The target is a lipid/polyisoprenoid-binding YceI-like domain-containing protein from Actinophytocola.

Target sequence: MHTTPAIQTPVAGAYRVDTSASTISFATRHVFGLGTVRGTFALRDGQVDVGEPVTSSFARATVSAASVDTGVAARDHAVRSATYLGAEYHPFIDFASTNLERDGERWVLHGGLTVRGVTRPVALELAEVRVAGPRLRVIATTVVDRYEFGVTAMRGMAGRRLRMRIEITATR

Starting minibinder sequence: NKEELRKLLKRLQKALESMEDFMEELEEQGREVAENGHSDSPNNLTAKERKALMMFTQKLKNKVQKLIKIVKKLIAQ

A model of the two together, with the target as the first chain:
Amino acid sequence: MHTTPAIQTPVAGAYRVDTSASTISFATRHVFGLGTVRGTFALRDGQVDVGEPVTSSFARATVSAASVDTGVAARDHAVRSATYLGAEYHPFIDFASTNLERDGERWVLHGGLTVRGVTRPVALELAEVRVAGPRLRVIATTVVDRYEFGVTAMRGMAGRRLRMRIEITATR
Amino acid sequence: NKEELRKLLKRLQKALESMEDFMEELEEQGREVAENGHSDSPNNLTAKERKALMMFTQKLKNKVQKLIKIVKKLIAQ
């Protein structure tokens, strides 16, 4: 029995993201220096178009800003507020890829992330790409610097940099 | 061991200072709004949000103060 490589080249085609089987989680290290804030967002919609060659692939996703859940109701309320995510007037966090970089077994999906109406480049490192028939499973990681989006409130309560983990299940 | 306890104590004391600074910042914003009818801060916290954050921080501060007492006792043994 041979080990399965972490990254398998998927079959070209259009894949629809299964939002109920996909998760977006984050961690940041600042509760007044004492611990880690962990939380999740709900994925609202997403699409993966695998190209030929695979580097011509495109991915997009929409995340509900109001869906943030850190396990502390008062914090979630503040994170949704106008002083942070502004979810009432900016209900969606959007990602759209621009190119897939491939260097051996290291795959990086570059794109634009829009938070609170501000778009900044982001690089998603693909830790896992698995294929099972028509099903595609992707695990990606990145670090988001909230200050780049003008989200500067709540120093001490939440860290500046959020370590993100994105686990996607999609079907063609 | 006592070395790790002393490190923990310093972290807890620093956290306590940071919580107090944050709470003072929230109170100052509240006074500014009450006196001027608005806040010029780029952080547009509502009165409800300020109250919620104050209460959360106070509860955490109370827990940290209890831990500091426990850690000091353990170091003194």
């Amino acid at each position: 029995m041979h080990t399965t490589p972490a990254i398998q080249t998927p079959v070209a085609g259009a894949y629809r993201v299964d939002t109920s089987a996909s998760t977006i989680s984050f961690a940041t290290r600042h509760v007044f220096g004492l611990g880690t804030v962990r939380g999740t967002f709900a994925l609202r919609d997403g699409q993966v178009d695998v190209g030929e060659p695979v580097t011509s692939s495109f991915a997009r996703a929409t995340v509900s800003a109001a869906s943030v859940d850190t396990g502390v109701a008062a914090r979630d309320h503040a994170v949704r507020s106008a002083t942070y995510l502004g979810a009432e007037y900016h209900p969606f966090i959007d990602f759209a890829s621009t190119n897939l970089e491939r260097d051996g077994e290291r795959w990086v999906l570059h794109g634009g992330l829009t938070v609170r109406g501000v778009t900044r480049p982001v690089a998603l490192e693909l830790a896992e790409v698995r294929v099972a028939g028509p099903r595609l499973r992707v695990i990606a990681t990145t670090v988001v610097d909230r200050y780049e989006f003008g989200v500067t409130a709540m120093r001490g309560m939440a860290g500046r940099r959020l370590r993100m983990r994105i686990e996607i299940t999609a079907t063609r | 061991n006592k070395e790790e306890l002393r490190k923990l104590l310093k972290r807890l004391q620093k956290a306590l200072e940071s919580m107090e600074d944050f709470m003072e910042e929230l109170e100052e914003q509240g006074r500014e709004v009450a006196e001027n009818g608005h806040s010029d801060s780029p952080n547009n916290l509502t009165a409800k949000e300020r109250k919620a954050l104050m209460m959360f921080t106070q509860k955490l501060k109370n827990k940290v103060q209890k831990l500091i007492k426990i850690v000091k006792k353990l170091i003194a043994q």

All structures and outcomes described here come from computation, and none has been checked by experiment.

The first variant has glutamine in place of both Arg11, in the binder's first helix, and Leu53, in its second. It is expected to be a weaker binder than the starting design, which serves as the baseline. The replacements remove a positive charge and make a hydrophobic position polar. Neither design settles into a reliable position on the target, however, so there are no contacts to explain the difference, and the baseline stands.

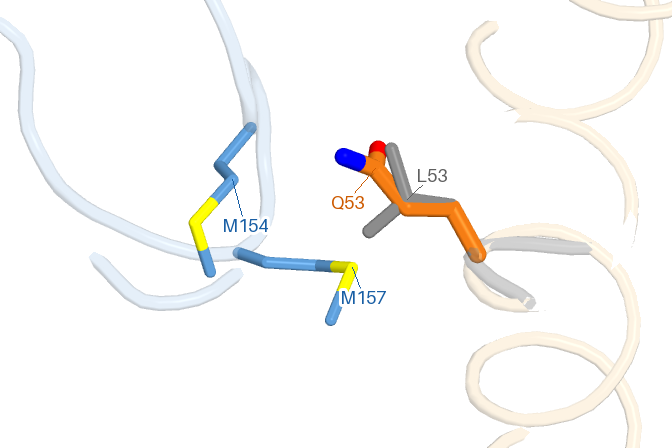
Glutamine in place of binder Leu53 near target Met154 and Met157, with the old binder superposed on the new pose, the old side chain gray, the new one orange and target residues blue. Each close-up shows one of several predicted models, with close polar atoms joined by dashes; the discussion ignores those that don't recur across predictions.

With tyrosine in place of Met19 in the first helix and histidine in place of Glu49 in the second, the design is expected to bind more weakly. A flexible side chain becomes a rigid aromatic one, and a negative charge disappears. The placement on the target is uncertain before and after, so the structures offer no reason for the decline. Neither replacement is kept.

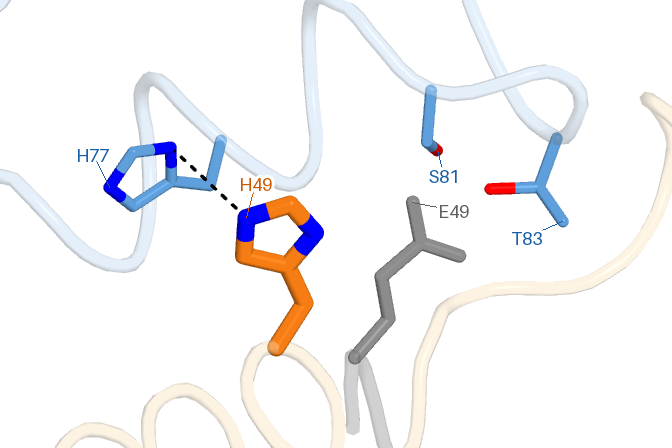
Histidine in place of binder Glu49, shown with target His77, Ser81 and Thr83.

Phenylalanine in place of Met19, together with glycine in place of Glu49, gives what is expected to be a weaker binder. Glycine tends to loosen a helix, and an aromatic ring at 19 has now twice been part of a decline. Without a dependable model of the complex, neither change can be blamed, and the starting design remains the baseline.

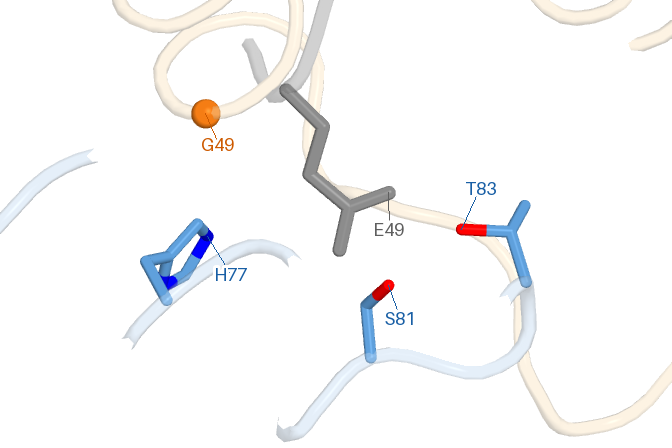
Glycine in place of binder Glu49, shown with target His77, Ser81 and Thr83.

The next variant carries arginine in place of Lys10 in the first helix, tyrosine in place of Leu53 in the second, and alanine in place of the terminal Gln77. It is expected to be a much stronger binder. A defined interface now appears, with Tyr53 lying against Met154 and Met157 in a target loop. Methionine side chains are pliable and polarizable, and they fit well against the flat face of an aromatic ring. Arg10 and Ala77 make no lasting contact with the target, so the tyrosine is the likeliest contributor, although it is not tested alone. All three replacements enter the new baseline.

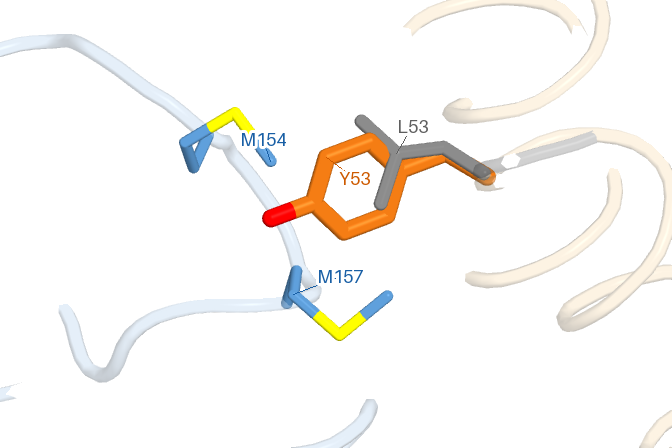
Tyrosine in place of binder Leu53 beside target Met154 and Met157, with the old binder superposed on the new pose.

Leucine in place of Phe22 and methionine in place of Glu25, both in the first helix, are expected to make a far weaker binder. In the baseline, Phe22 rests against target Phe32, Met154 and Met157, linking two loops of the target, while Glu25 only grazes target Arg155. The variant no longer has a well-defined binding position. Leucine is still hydrophobic, but it is smaller and lacks the flat ring, so it may be unable to span both loops. The loss of an acid near Arg155 could also matter. The baseline is unchanged.

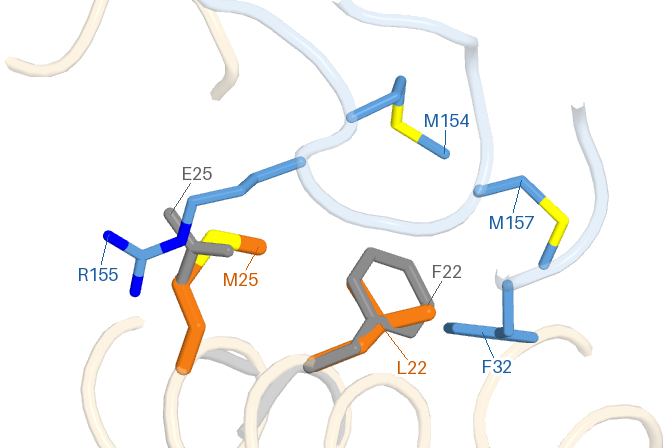
Leucine in place of binder Phe22 and methionine in place of Glu25, overlaid on the earlier design's pose with target Phe32, Met154, Arg155 and Met157.

A variant with aspartate in place of Ser18 in the first helix and histidine in place of Lys61 in the second is expected to be a stronger binder. Residue 18 sits against target Phe32 as either serine or aspartate, and residue 61 has no persistent target contact in either form, so the contacts do not account for the gain. Both changes make the binder less positive, which might suit a site bordered by target Arg29 and Arg155, but that is conjecture. Asp18 and His61 are carried forward.

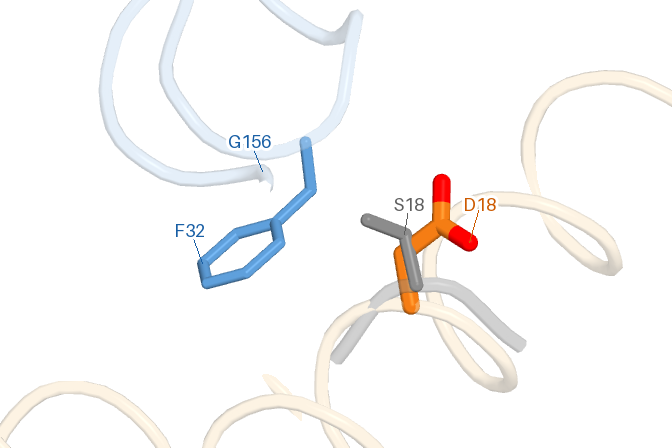
Aspartate in place of binder Ser18, shown with target Phe32 and Gly156.

Next come phenylalanine in place of Ala15 and leucine in place of Phe22, both in the first helix. Much weaker binding is expected. The baseline's Ala15 tucks its methyl group against target Phe32 and Leu34, where a whole ring may not fit. Meanwhile Leu22 again removes the ring that meets Phe32 and the methionines. The complex becomes uncertain, and since Leu22 has already accompanied such a loss, the cost of Phe15 itself is unknown. Both are discarded.

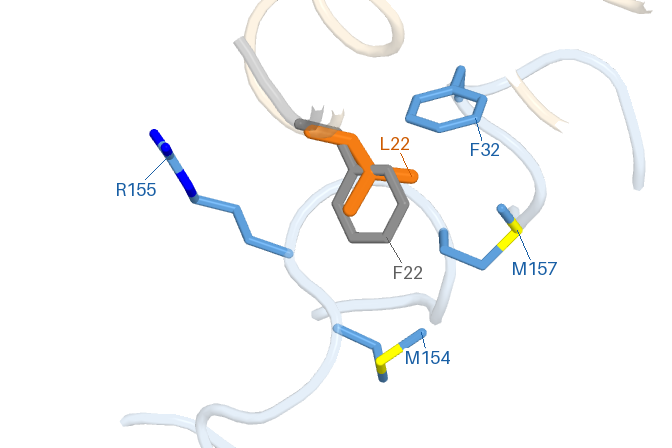
Leucine in place of binder Phe22, overlaid on the earlier design's pose with target Phe32, Met154, Arg155 and Met157.

Serine in place of Asn44, in the loop between the binder's helices, is paired with aspartate in place of Tyr53. This variant is expected to be a far weaker binder. Asn44 hydrogen-bonds to target Thr83 in the baseline, and the shorter serine may not reach it. Aspartate would put a charge against Met154 and Met157, which offer little to compensate for the water it must shed. Either change could explain why no reliable binding position remains, and the baseline keeps Asn44 and Tyr53.

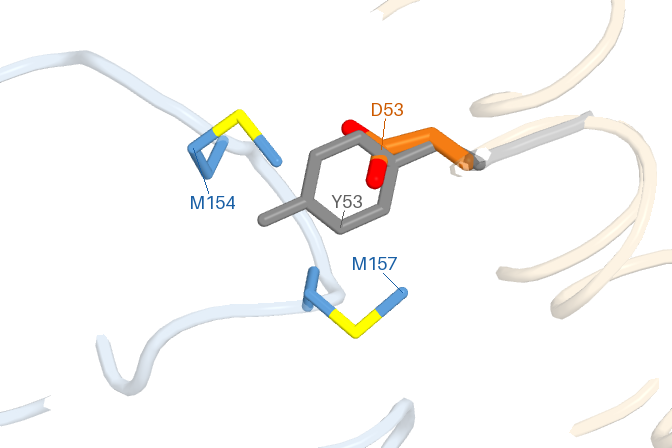
Aspartate in place of binder Tyr53, overlaid on the earlier design's pose with target Met154 and Met157.

The following variant has lysine in place of Arg11, leucine in place of Tyr53 and valine in place of Thr57. It is expected to bind much more weakly. In the baseline, Arg11 brushes target Gly33 and Leu34, Tyr53 covers the methionine pair, and Thr57, in the second helix, leans on target Phe32. Lysine preserves the charge and valine the shape, yet the interface can no longer be modelled with confidence. Leucine restores the starting residue at 53, which suggests that hydrophobicity alone is not enough there, though the other replacements may share the cost. None is retained.

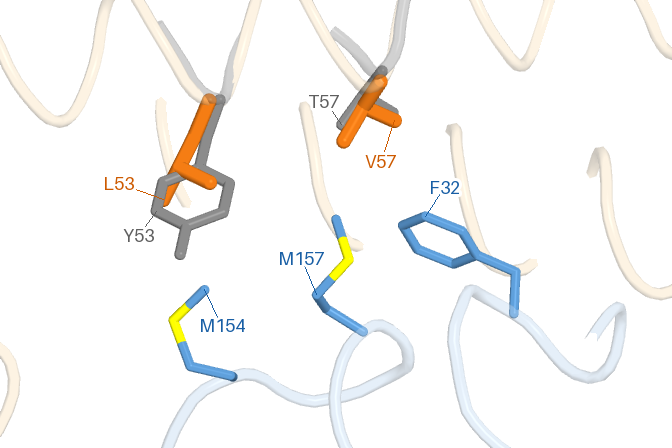
Leucine in place of binder Tyr53 and valine in place of Thr57, overlaid on the earlier design's pose with target Phe32, Met154 and Met157.

Combining leucine in place of Phe22, serine in place of Asn43 and asparagine in place of Tyr53 is expected to yield a far weaker binder. All three original residues meet target Met154: Phe22 and Tyr53 with their rings, and Asn43, from the connecting loop, by lying against it and hydrogen-bonding to its backbone. Shrinking them together probably leaves that methionine poorly enclosed, and the binder's placement becomes unreliable. Their separate effects cannot be resolved, and the baseline stays.

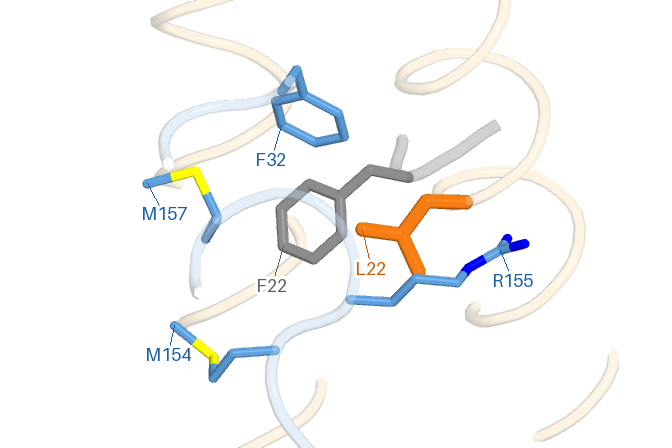
Leucine in place of binder Phe22, shown with target Phe32, Met154, Arg155 and Met157.

With proline in place of Glu17 in the first helix and glutamine in place of Glu49 in the second, the design is expected to be a stronger binder. Neither position holds a steady contact with the target before or after, so the contacts give no explanation. Proline usually bends or destabilizes a helix, and this result is no general case for using it. The pair also removes negative charge, which argues against a simple charge explanation for the earlier gain with Asp18 and His61. Pro17 and Gln49 join the baseline.

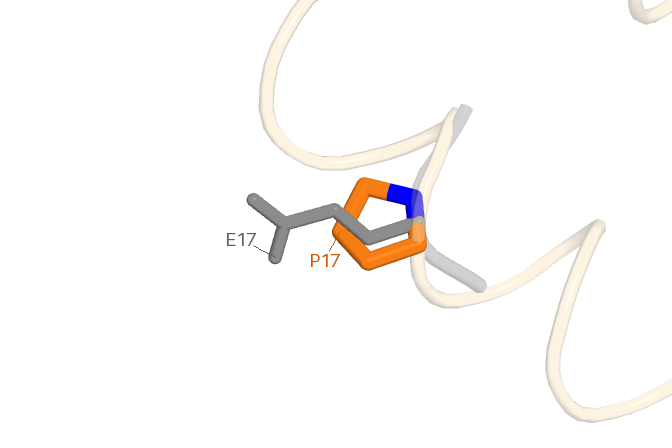
Proline in place of binder Glu17, with no target residue near enough to be drawn.

Serine in place of the terminal Asn1 and threonine in place of Val64 are expected to leave binding about the same. Residue 1 does not engage the target in either form. Residue 64, in the second helix, only skims target Leu34 as valine or as the similarly shaped threonine, so a hydroxyl seems tolerable at this edge of the interface. With nothing gained, the baseline is retained.

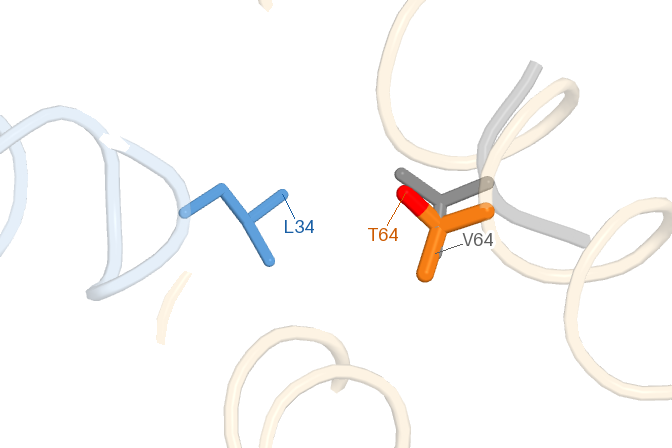
Threonine in place of binder Val64, shown with target Leu34.

Another variant puts serine in place of Pro42 and glutamine in place of Leu45, both in the connecting loop, and tyrosine in place of Phe56 in the second helix. It is expected to be a much weaker binder. Pro42 sits against target Thr152 and Ala153, whereas Ser42 makes only glancing contact with target Ala82, Thr83 and Arg116. Gln45 scarcely reaches Met154, against which Leu45 is well seated. Tyr56 keeps the phenylalanine's contact with target Met157 but loses the one with Val31.

The unchanged neighbors are affected too: Asn43 loses both its hydrogen bond and its packing with Met154, and Asn44 lets go of Thr83. The binder's loop appears to have shifted as a unit, perhaps for want of the proline's rigidity and the leucine's hydrophobic hold. These replacements are dropped.

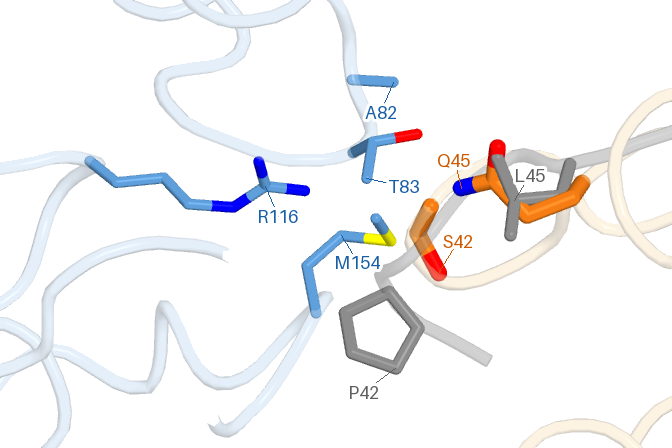
Serine in place of binder Pro42 and glutamine in place of Leu45, shown with target Ala82, Thr83, Arg116 and Met154 and the old binder superposed on the new pose.

When serine in place of Pro42 is combined with isoleucine in place of Val64, the variant is expected to be a weaker binder. Several local changes look attractive: Ser42 hydrogen-bonds to target Thr152, Ile64 makes fuller contact with target Leu34, and binder Glu25 gains a salt bridge to target Arg155. But the proline's packing against Thr152 and Ala153 is gone, and so is the hydrogen bond from Asn44 to Thr83. Both Ser42 variants lose that bond, suggesting that proline helps position the loop and that the new contacts do not make up for it. The baseline holds.

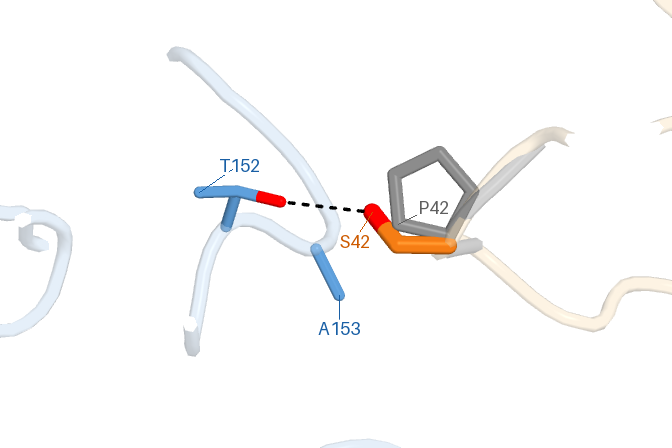
Serine in place of binder Pro42, shown with target Thr152 and Ala153.

Glutamine in place of Phe22, with aspartate in place of Asn43, is expected to produce a far weaker binder. Glutamine brings a polar amide to the spot where the ring meets target Phe32, Met154 and Met157. Aspartate has the shape of asparagine, but its side chain cannot donate a hydrogen bond, and it sets a charge beside Met154. The modelled complex loses its definition, and either replacement could be responsible. Neither is adopted.

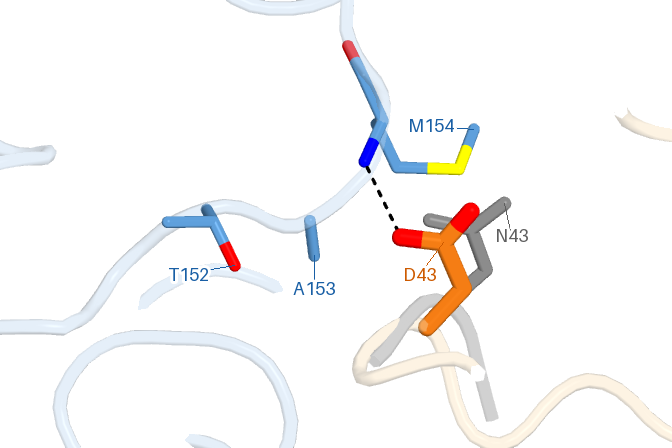
Aspartate in place of binder Asn43, shown with target Thr152, Ala153 and Met154.

The best design overall is therefore the baseline carrying Arg10, Pro17, Asp18, Gln49, Tyr53, His61 and Ala77. It is expected to be a far stronger binder than the starting design, and its interface is predicted with confidence.

Final sequence: NKEELRKLLRRLQKALPDMEDFMEELEEQGREVAENGHSDSPNNLTAKQRKAYMMFTQKLHNKVQKLIKIVKKLIAA

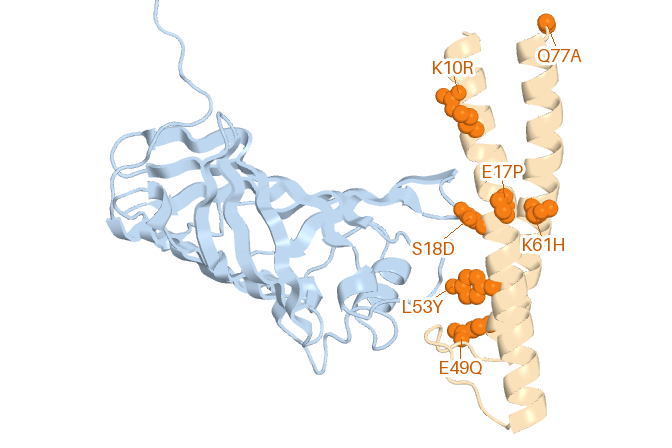
The whole final complex, with the target pale blue, the binder pale orange and the side chains that differ from the start as orange spheres.

The predictions favor a binder that encloses the target's Phe32, Met154 and Met157 with largely hydrophobic side chains. Aromatic rings appear best at binder positions 22 and 53, with Phe22 bridging all three residues and Tyr53 covering the methionines. Phe56 adds contact with target Val31 and Met157. Binder Ala15, Asp18, Met19, Thr57 and Leu60 surround Phe32, with Ala15 and Leu60 also meeting Leu34. At the edge, binder Arg11 hydrogen-bonds to the backbone of Gly33 and Leu34, despite the like charge of target Arg29 nearby.

In the connecting loop, the predictions favor a rigid Pro42 against target Thr152 and Ala153, a hydrophobic Leu45 against Met154, and the neutral amides of Asn43 and Asn44 for hydrogen bonds to the Met154 backbone and Thr83. They disfavor smaller or polar substitutes for the rings at 22 and 53, possibly bulk at 15, and trading the loop's proline for serine, even when new contacts appear. Because every variant changes several residues at once, these preferences are inferences, best supported at positions 22, 42 and 53, where the pattern recurs.